The target was a Bacillota protein annotated as dinitrogenase iron-molybdenum cofactor biosynthesis.

Target sequence: MRIAVAVDGEIIAAHFGRCEKYLIYDIECSNIISKKVIPNPGHTPGFLPQFLHDMGVNCLIAGGMGIRAQELFSRRGIDVVLGANGPADRAVDNFIKGKLKPGVYENTCSRGEDHDCSHHPGEKKK

Starting nanobody, numbered sequentially rather than by an antibody scheme: QVQLQESGGGLVQAGGSLRLSCAKSGRTFNIFIMGWFRQAPGKEREFVAAIMWHLGSTNYADSVKGRFTILRDKGMNTAYLQMNSLEPEDTAVYYCAASRSLTFSESDFSFWGQGTQVTVSS

Modelled complex:
Amino acid sequence: MRIAVAVDGEIIAAHFGRCEKYLIYDIECSNIISKKVIPNPGHTPGFLPQFLHDMGVNCLIAGGMGIRAQELFSRRGIDVVLGANGPADRAVDNFIKGKLKPGVYENTCSRGEDHDCSHHPGEKKK
Amino acid sequence: QVQLQESGGGLVQAGGSLRLSCAKSGRTFNIFIMGWFRQAPGKEREFVAAIMWHLGSTNYADSVKGRFTILRDKGMNTAYLQMNSLEPEDTAVYYCAASRSLTFSESDFSFWGQGTQVTVSS
Repeated sequence: MRIAVAVDGEIIAAHFGRCEKYLIYDIECSNIISKKVIPNPGHTPGFLPQFLHDMGVNCLIAGGMGIRAQELFSRRGIDVVLGANGPADRAVDNFIKGKLKPGVYENTCSRGEDHDCSHHPGEKKK
Repeated sequence: QVQLQESGGGLVQAGGSLRLSCAKSGRTFNIFIMGWFRQAPGKEREFVAAIMWHLGSTNYADSVKGRFTILRDKGMNTAYLQMNSLEPEDTAVYYCAASRSLTFSESDFSFWGQGTQVTVSS
């Protein structure tokens, strides 16, 4: 399978579409067999789901994503992990081991933001 | 909404085998774990088996290890429970379950099928 991680440097970016780059991990038999760097193409959010789909990405890991973008990823059959943070390599290793526990992510557009209702994970505590 | 449909239940004699199927449909997006639970009459629902959808790693209850195997076919959006060496104590309603969690935890399953009856006669 192929996992993309939205990153700034080696750290998971707060928003899937405003990151510096994507790290692309190829995984076979529960092992990372390839890691590649793909610069963020800098296109509109509607472009990114198709771009990653055409690369054969099965899952995207990011800090946040708006509801409209989540729908576009869903139409492309790309699963998304939201509320993730910290080093990308650790998140992918934890994903493989079934140990990845992303933070609570609440996607609200209460501020009327347009395309990607970006929110900080876990802003409301319980 | 994700929908889970079980099939393959029935009556079997002790020592026999059955294979249960669970097809997911509708909003199957972000289903990272599929599993099987069972509930015998007068008992609490208990965990049987789970599979990590993308990578295929598995977890089993101790009572079924070596006898039951969970499998999935990603192309068919289907999980399976192969049940071998069935015992009368395996008699229960078997439920397919799904989770959007990335970690295996018996408490994290949010979506459930209607259940299928398995009856093992002595």

All structures and binding effects below were computed, not measured.

## Candidate 1: F29S/F32L

In the binder's CDR1, F29 rested against target S74, and F32 against target D79, V81 and F95. With F29S/F32L, the design came out far behind the start in the prediction and could not be placed reliably on the target. Losing aromatic surface probably cost packing, though the effects of the two substitutions could not be separated.

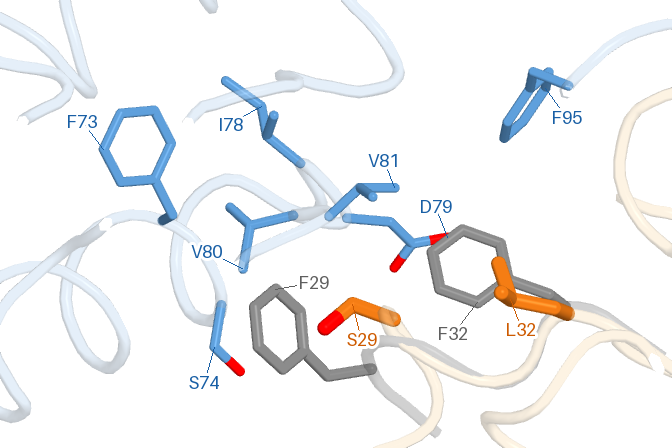
F29S/F32L laid onto the earlier pose near target S74, D79, V81 and F95, with old side chains gray, new ones orange and target residues blue. Only one of the repeated predictions is pictured each time, with dashes for its possible hydrogen bonds; the text counts only contacts that most of the models share.

## Candidate 2: N30Y/T103R

Binder N30, in CDR1, hydrogen-bonded to the backbone of target V80 and, through its own backbone, to target D79. In CDR3, T103 touched target G98, K99 and K101. N30Y/T103R scored far below the start, with no dependable binding geometry. Tyrosine may have been too bulky, or arginine repelled by the target's lysines.

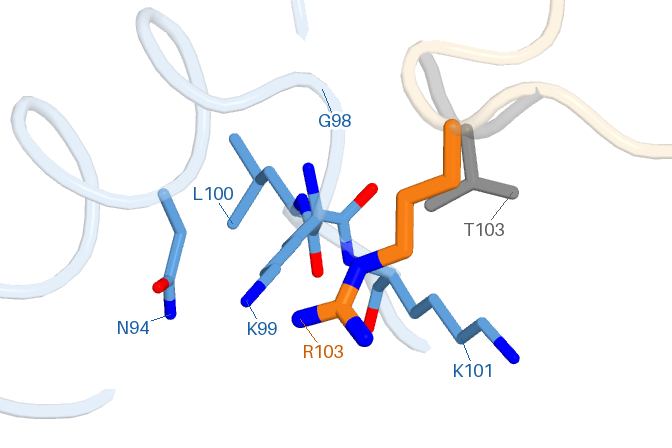
T103R laid onto the earlier pose beside target G98, K99 and K101.

## Candidate 3: H54V/T103Y

H54V replaced a CDR2 histidine that touched target M1 and hydrogen-bonded to target D79, while T103Y enlarged the residue lying against target G98, K99 and K101. The calculation strongly disfavored the pair and left the complex uncertain. Valine's side chain cannot hydrogen-bond, a plausible cost, but crowding by tyrosine was also possible.

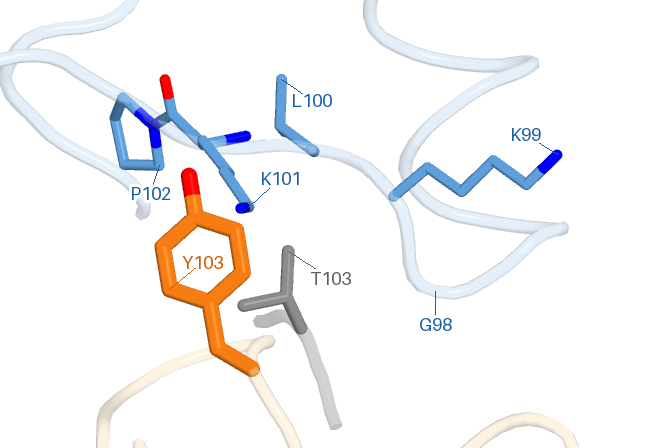
T103Y superimposed on the earlier pose along target G98 to P102.

## Candidate 4: F32K/M52D

F32K/M52D put charges in place of binder F32, which covered target D79, V81 and F95, and CDR2's M52, which only grazed target G98. The modelled interface deteriorated sharply, and no trustworthy contacts emerged. Burying either charge near a largely nonpolar patch may have been costly, even with target D79 available to the lysine.

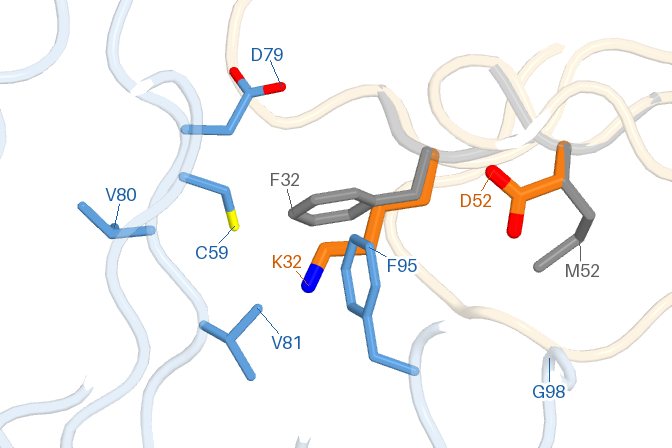
F32K/M52D laid onto the earlier pose near target D79, V81, F95 and G98.

## Candidate 5: N30H/T103H

Histidines replaced binder N30, the partner of target D79 and V80, and binder T103, next to target G98, K99 and K101. N30H/T103H was expected to hurt badly. The binder's placement became unclear, perhaps because one or both rings fitted poorly where compact polar residues had sat.

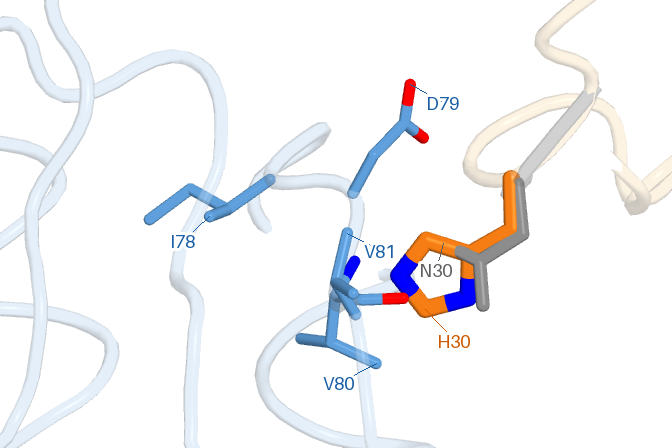
N30H overlaid on the earlier pose beside target I78 to V81.

## Candidate 6: F32N/L55M

F32N removed the ring facing target D79, V81 and F95, and L55M changed a CDR2 leucine nestled among target M1, I27, F95 and I96. This candidate fell far behind in the prediction, without a convincing docked arrangement. Asparagine seemed the more drastic change for a hydrophobic surface, but methionine could not be cleared.

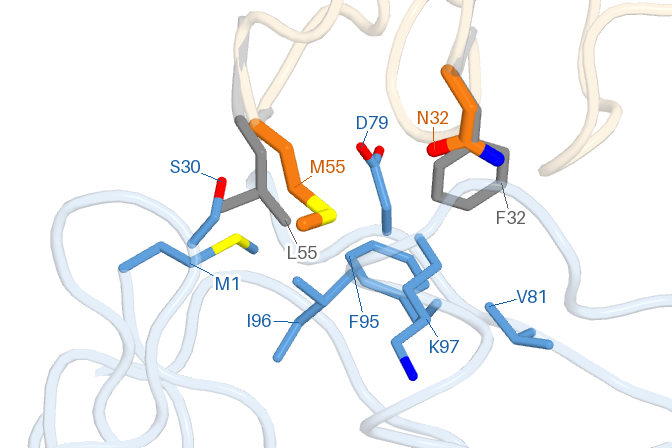
F32N/L55M laid onto the earlier pose near target M1, V81, F95 and I96.

## Candidate 7: F32K/L102W

Binder F32 and CDR3's L102 shared target V81 and F95, with the leucine also reaching target L100 and P102. F32K/L102W scored far below the start, and its orientation was unresolved. A buried charge, an oversized indole or both could have disrupted the shared patch.

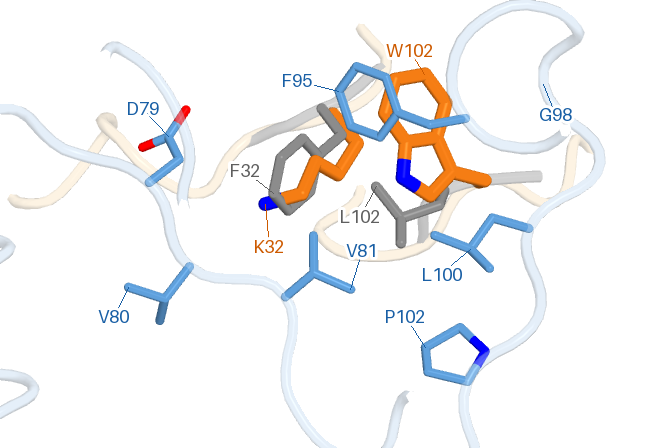
F32K/L102W overlaid on the earlier pose near target V81, F95, L100 and P102.

## Candidate 8: F29L

F29L alone exchanged the binder's ring beside target S74 for a branched aliphatic group. It was heavily disfavored by the calculation, and no new contacts could be trusted. The modest original contact hardly explained so large a loss, so the ring may also have supported CDR1's shape.

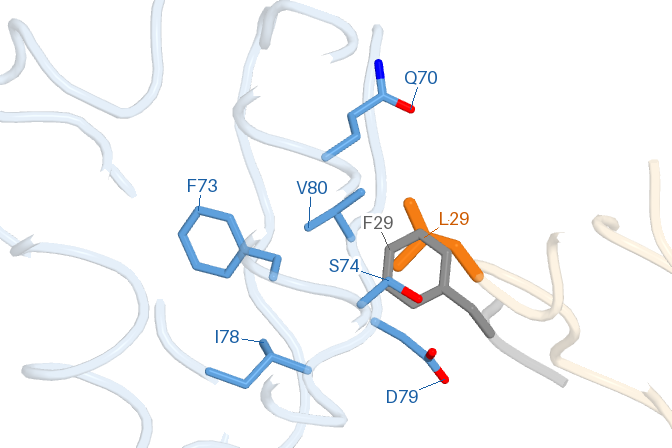
F29L near target F73, S74, D79 and V80.

## Candidate 9: N30S

N30S shortened the binder residue hydrogen-bonded to target D79 and the V80 backbone. The modelled interface deteriorated severely, leaving no reliable pose. Polarity alone was evidently insufficient, and asparagine's particular reach and geometry probably suited this target strand.

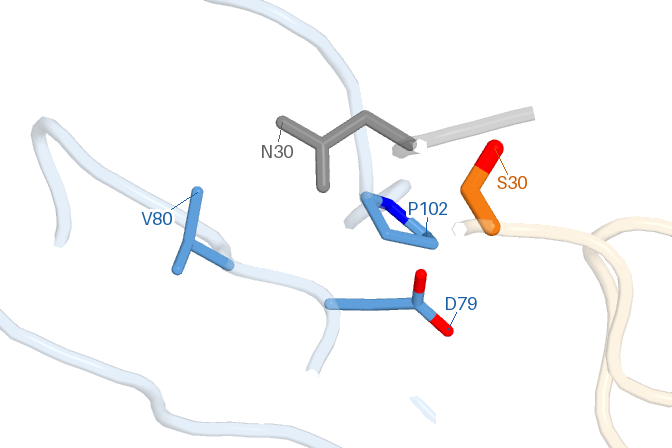
N30S with target D79, V80 and P102.

## Candidate 10: L102H

Still on the starting design, L102H altered the binder leucine touching target V81, F95, L100 and P102. The prediction was essentially level, and the substitution was not kept. Histidine retained only target F95 and L100 as partners, suggesting that this position tolerated some polarity.

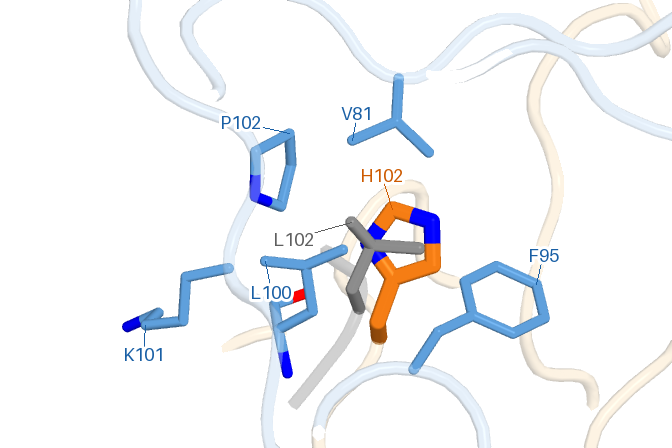
L102H among target V81, F95, L100 and P102.

## Candidate 11: L102V

L102V trimmed a carbon from the same leucine, set against target V81, F95, L100 and P102. It came out ahead in the prediction and became the best design so far. Valine kept all those contacts, and binder T103 gained a hydrogen bond to the backbone of target L100. The shorter side chain may have let CDR3 settle closer.

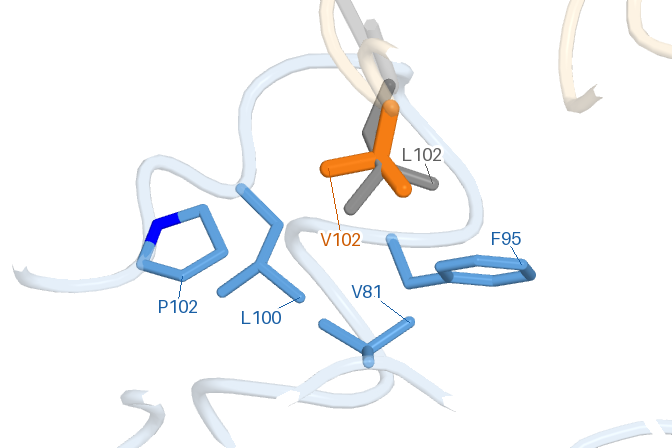
L102V beside target V81, F95, L100 and P102.

## Candidate 12: V102T

V102T swapped a methyl for a hydroxyl on the binder valine contacting target V81, F95, L100 and P102. It scored above the valine design and was carried forward. Threonine still lay against target V81 and F95, and now hydrogen-bonded to the backbone of target L100. It probably suited a site offering both nonpolar surface and an accessible peptide group.

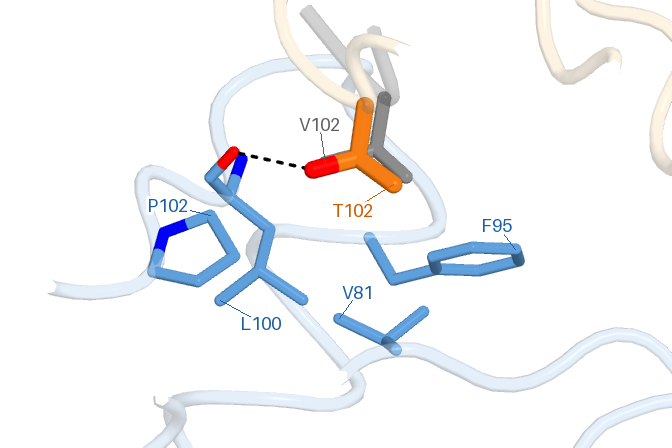
V102T with target V81, F95, L100 and P102.

## Candidate 13: F29L

With binder T102 in place, F29L again replaced the phenylalanine next to target S74. It scored below the best design so far and was dropped, though the deficit was smaller than before. This time leucine could be placed, touching target S74, G77 and D79. These wider contacts did not explain the loss, which again hinted at a structural role for the ring.

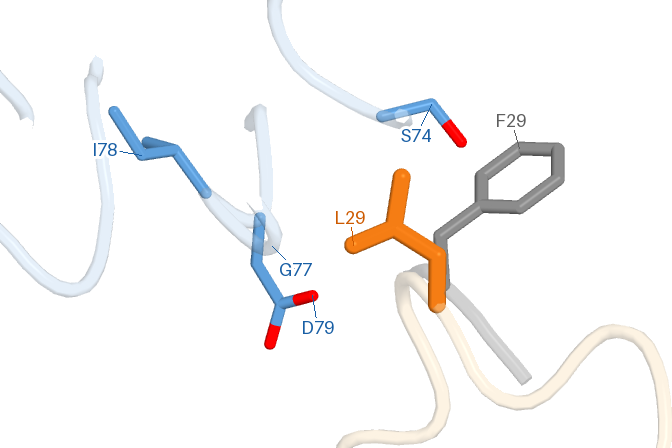
F29L beside target S74, G77, I78 and D79.

## Candidate 14: L55V/S57N

In CDR2, L55 sat among target M1, I27, F95 and I96, whereas S57 had no lasting target partner. L55V/S57N was favored by the calculation, and both joined T102 in the best design so far. Valine preserved the hydrophobic contacts, asparagine hydrogen-bonded to the backbone of target I96, and binder H54 now touched target N58. The gain could have come from the new bond, a snugger loop or both.

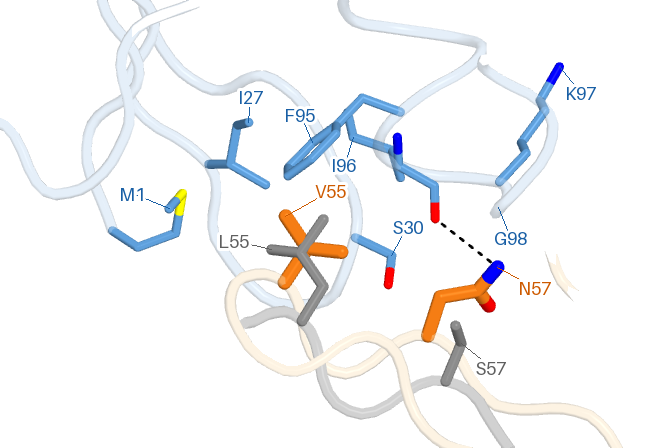
L55V/S57N near target M1, I27, F95 and I96.

## Candidate 15: N57T/S105D

N57T changed the binder residue bonded to the target's I96 backbone, and S105D a CDR3 serine without persistent target contact. The modelled interface improved, and both were retained. Threonine kept that bond and added one to target S30. Binder T103 gained contact with target K99 but lost its bond to the target's L100 backbone.

Binder D105 found no steady partner, though its charge might have complemented the target's lysines from a distance. Neither substitution could be credited alone.

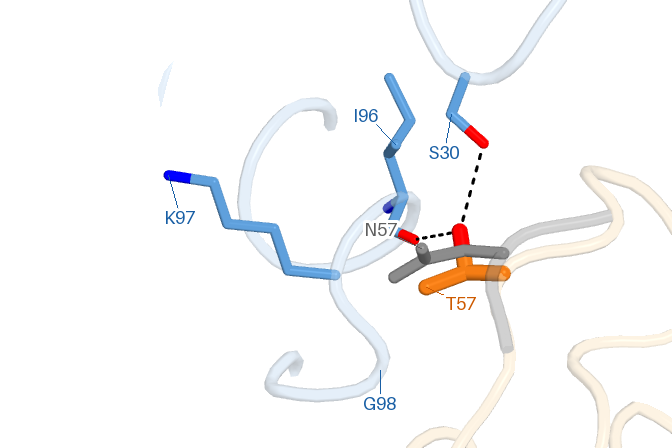
N57T with target S30, I96, K97 and G98.

## Candidate 16: F109L

F109L replaced a CDR3 phenylalanine that made no consistent contact with the target. It came out far behind the best design so far in the prediction and was discarded. No credible pose remained, a result the contacts did not explain. The ring may have braced CDR3 against the nanobody's framework.

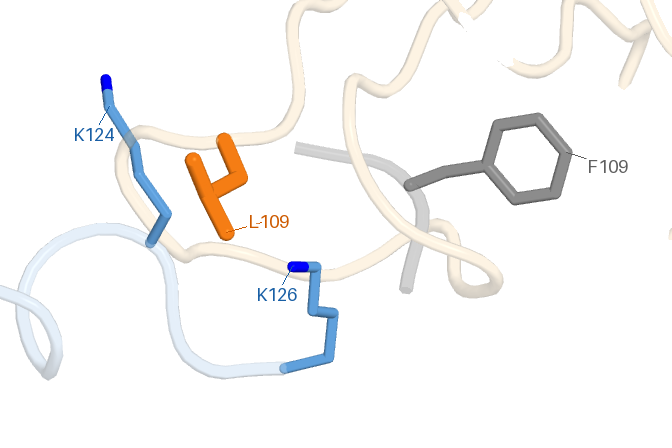
F109L laid onto the earlier pose, with target K124 and K126.

## The resulting design

Candidate 15 was the overall best, carrying L55V/S57T/L102T/S105D relative to the start. It scored far above the starting design, with a confidently predicted interface.

Final sequence: QVQLQESGGGLVQAGGSLRLSCAKSGRTFNIFIMGWFRQAPGKEREFVAAIMWHVGTTNYADSVKGRFTILRDKGMNTAYLQMNSLEPEDTAVYYCAASRSTTFDESDFSFWGQGTQVTVSS

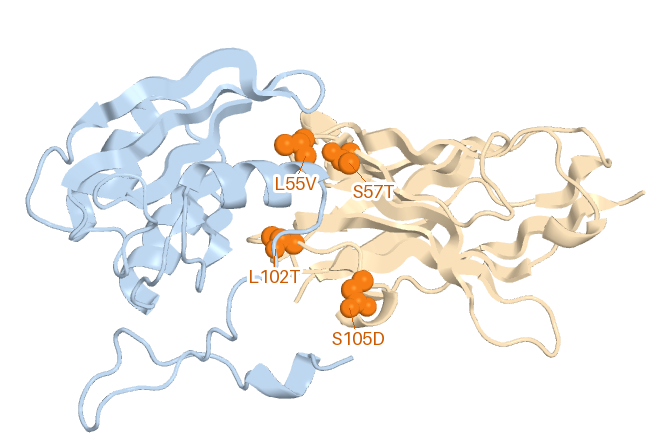
The final complex, with the target pale blue, the binder pale orange and side chains differing from the start as orange spheres.

## What the predictions favored

The predictions favored a binder that covered the hydrophobic surface around target V81, F95 and I96 and hydrogen-bonded to the backbone nearby. Binder F32 supplied an aromatic face and V55 a compact aliphatic group, while N30 and H54 engaged target D79. In the final model, binder M52 also touched target F95, T103 lay against target K99 and K101, and F104 paired its backbone with that of target G98.

The clearest preference was for a small, beta-branched residue at binder position 102, with threonine best of those tried, probably because it could both pack and hydrogen-bond. A hydrogen-bonding side chain that reached the target from position 57 also looked useful, although those gains were shared with L55V and S105D.

The calculations favored keeping binder F29, N30 and F109, where even conservative single substitutions were expected to hurt. They also disfavored every pair that removed the ring from binder position 32 or enlarged position 103, without isolating either as the cause. The favored approach was to preserve the aromatic residues and the polar contacts with target D79 and V80, then refine CDR2 and CDR3 with compact side chains.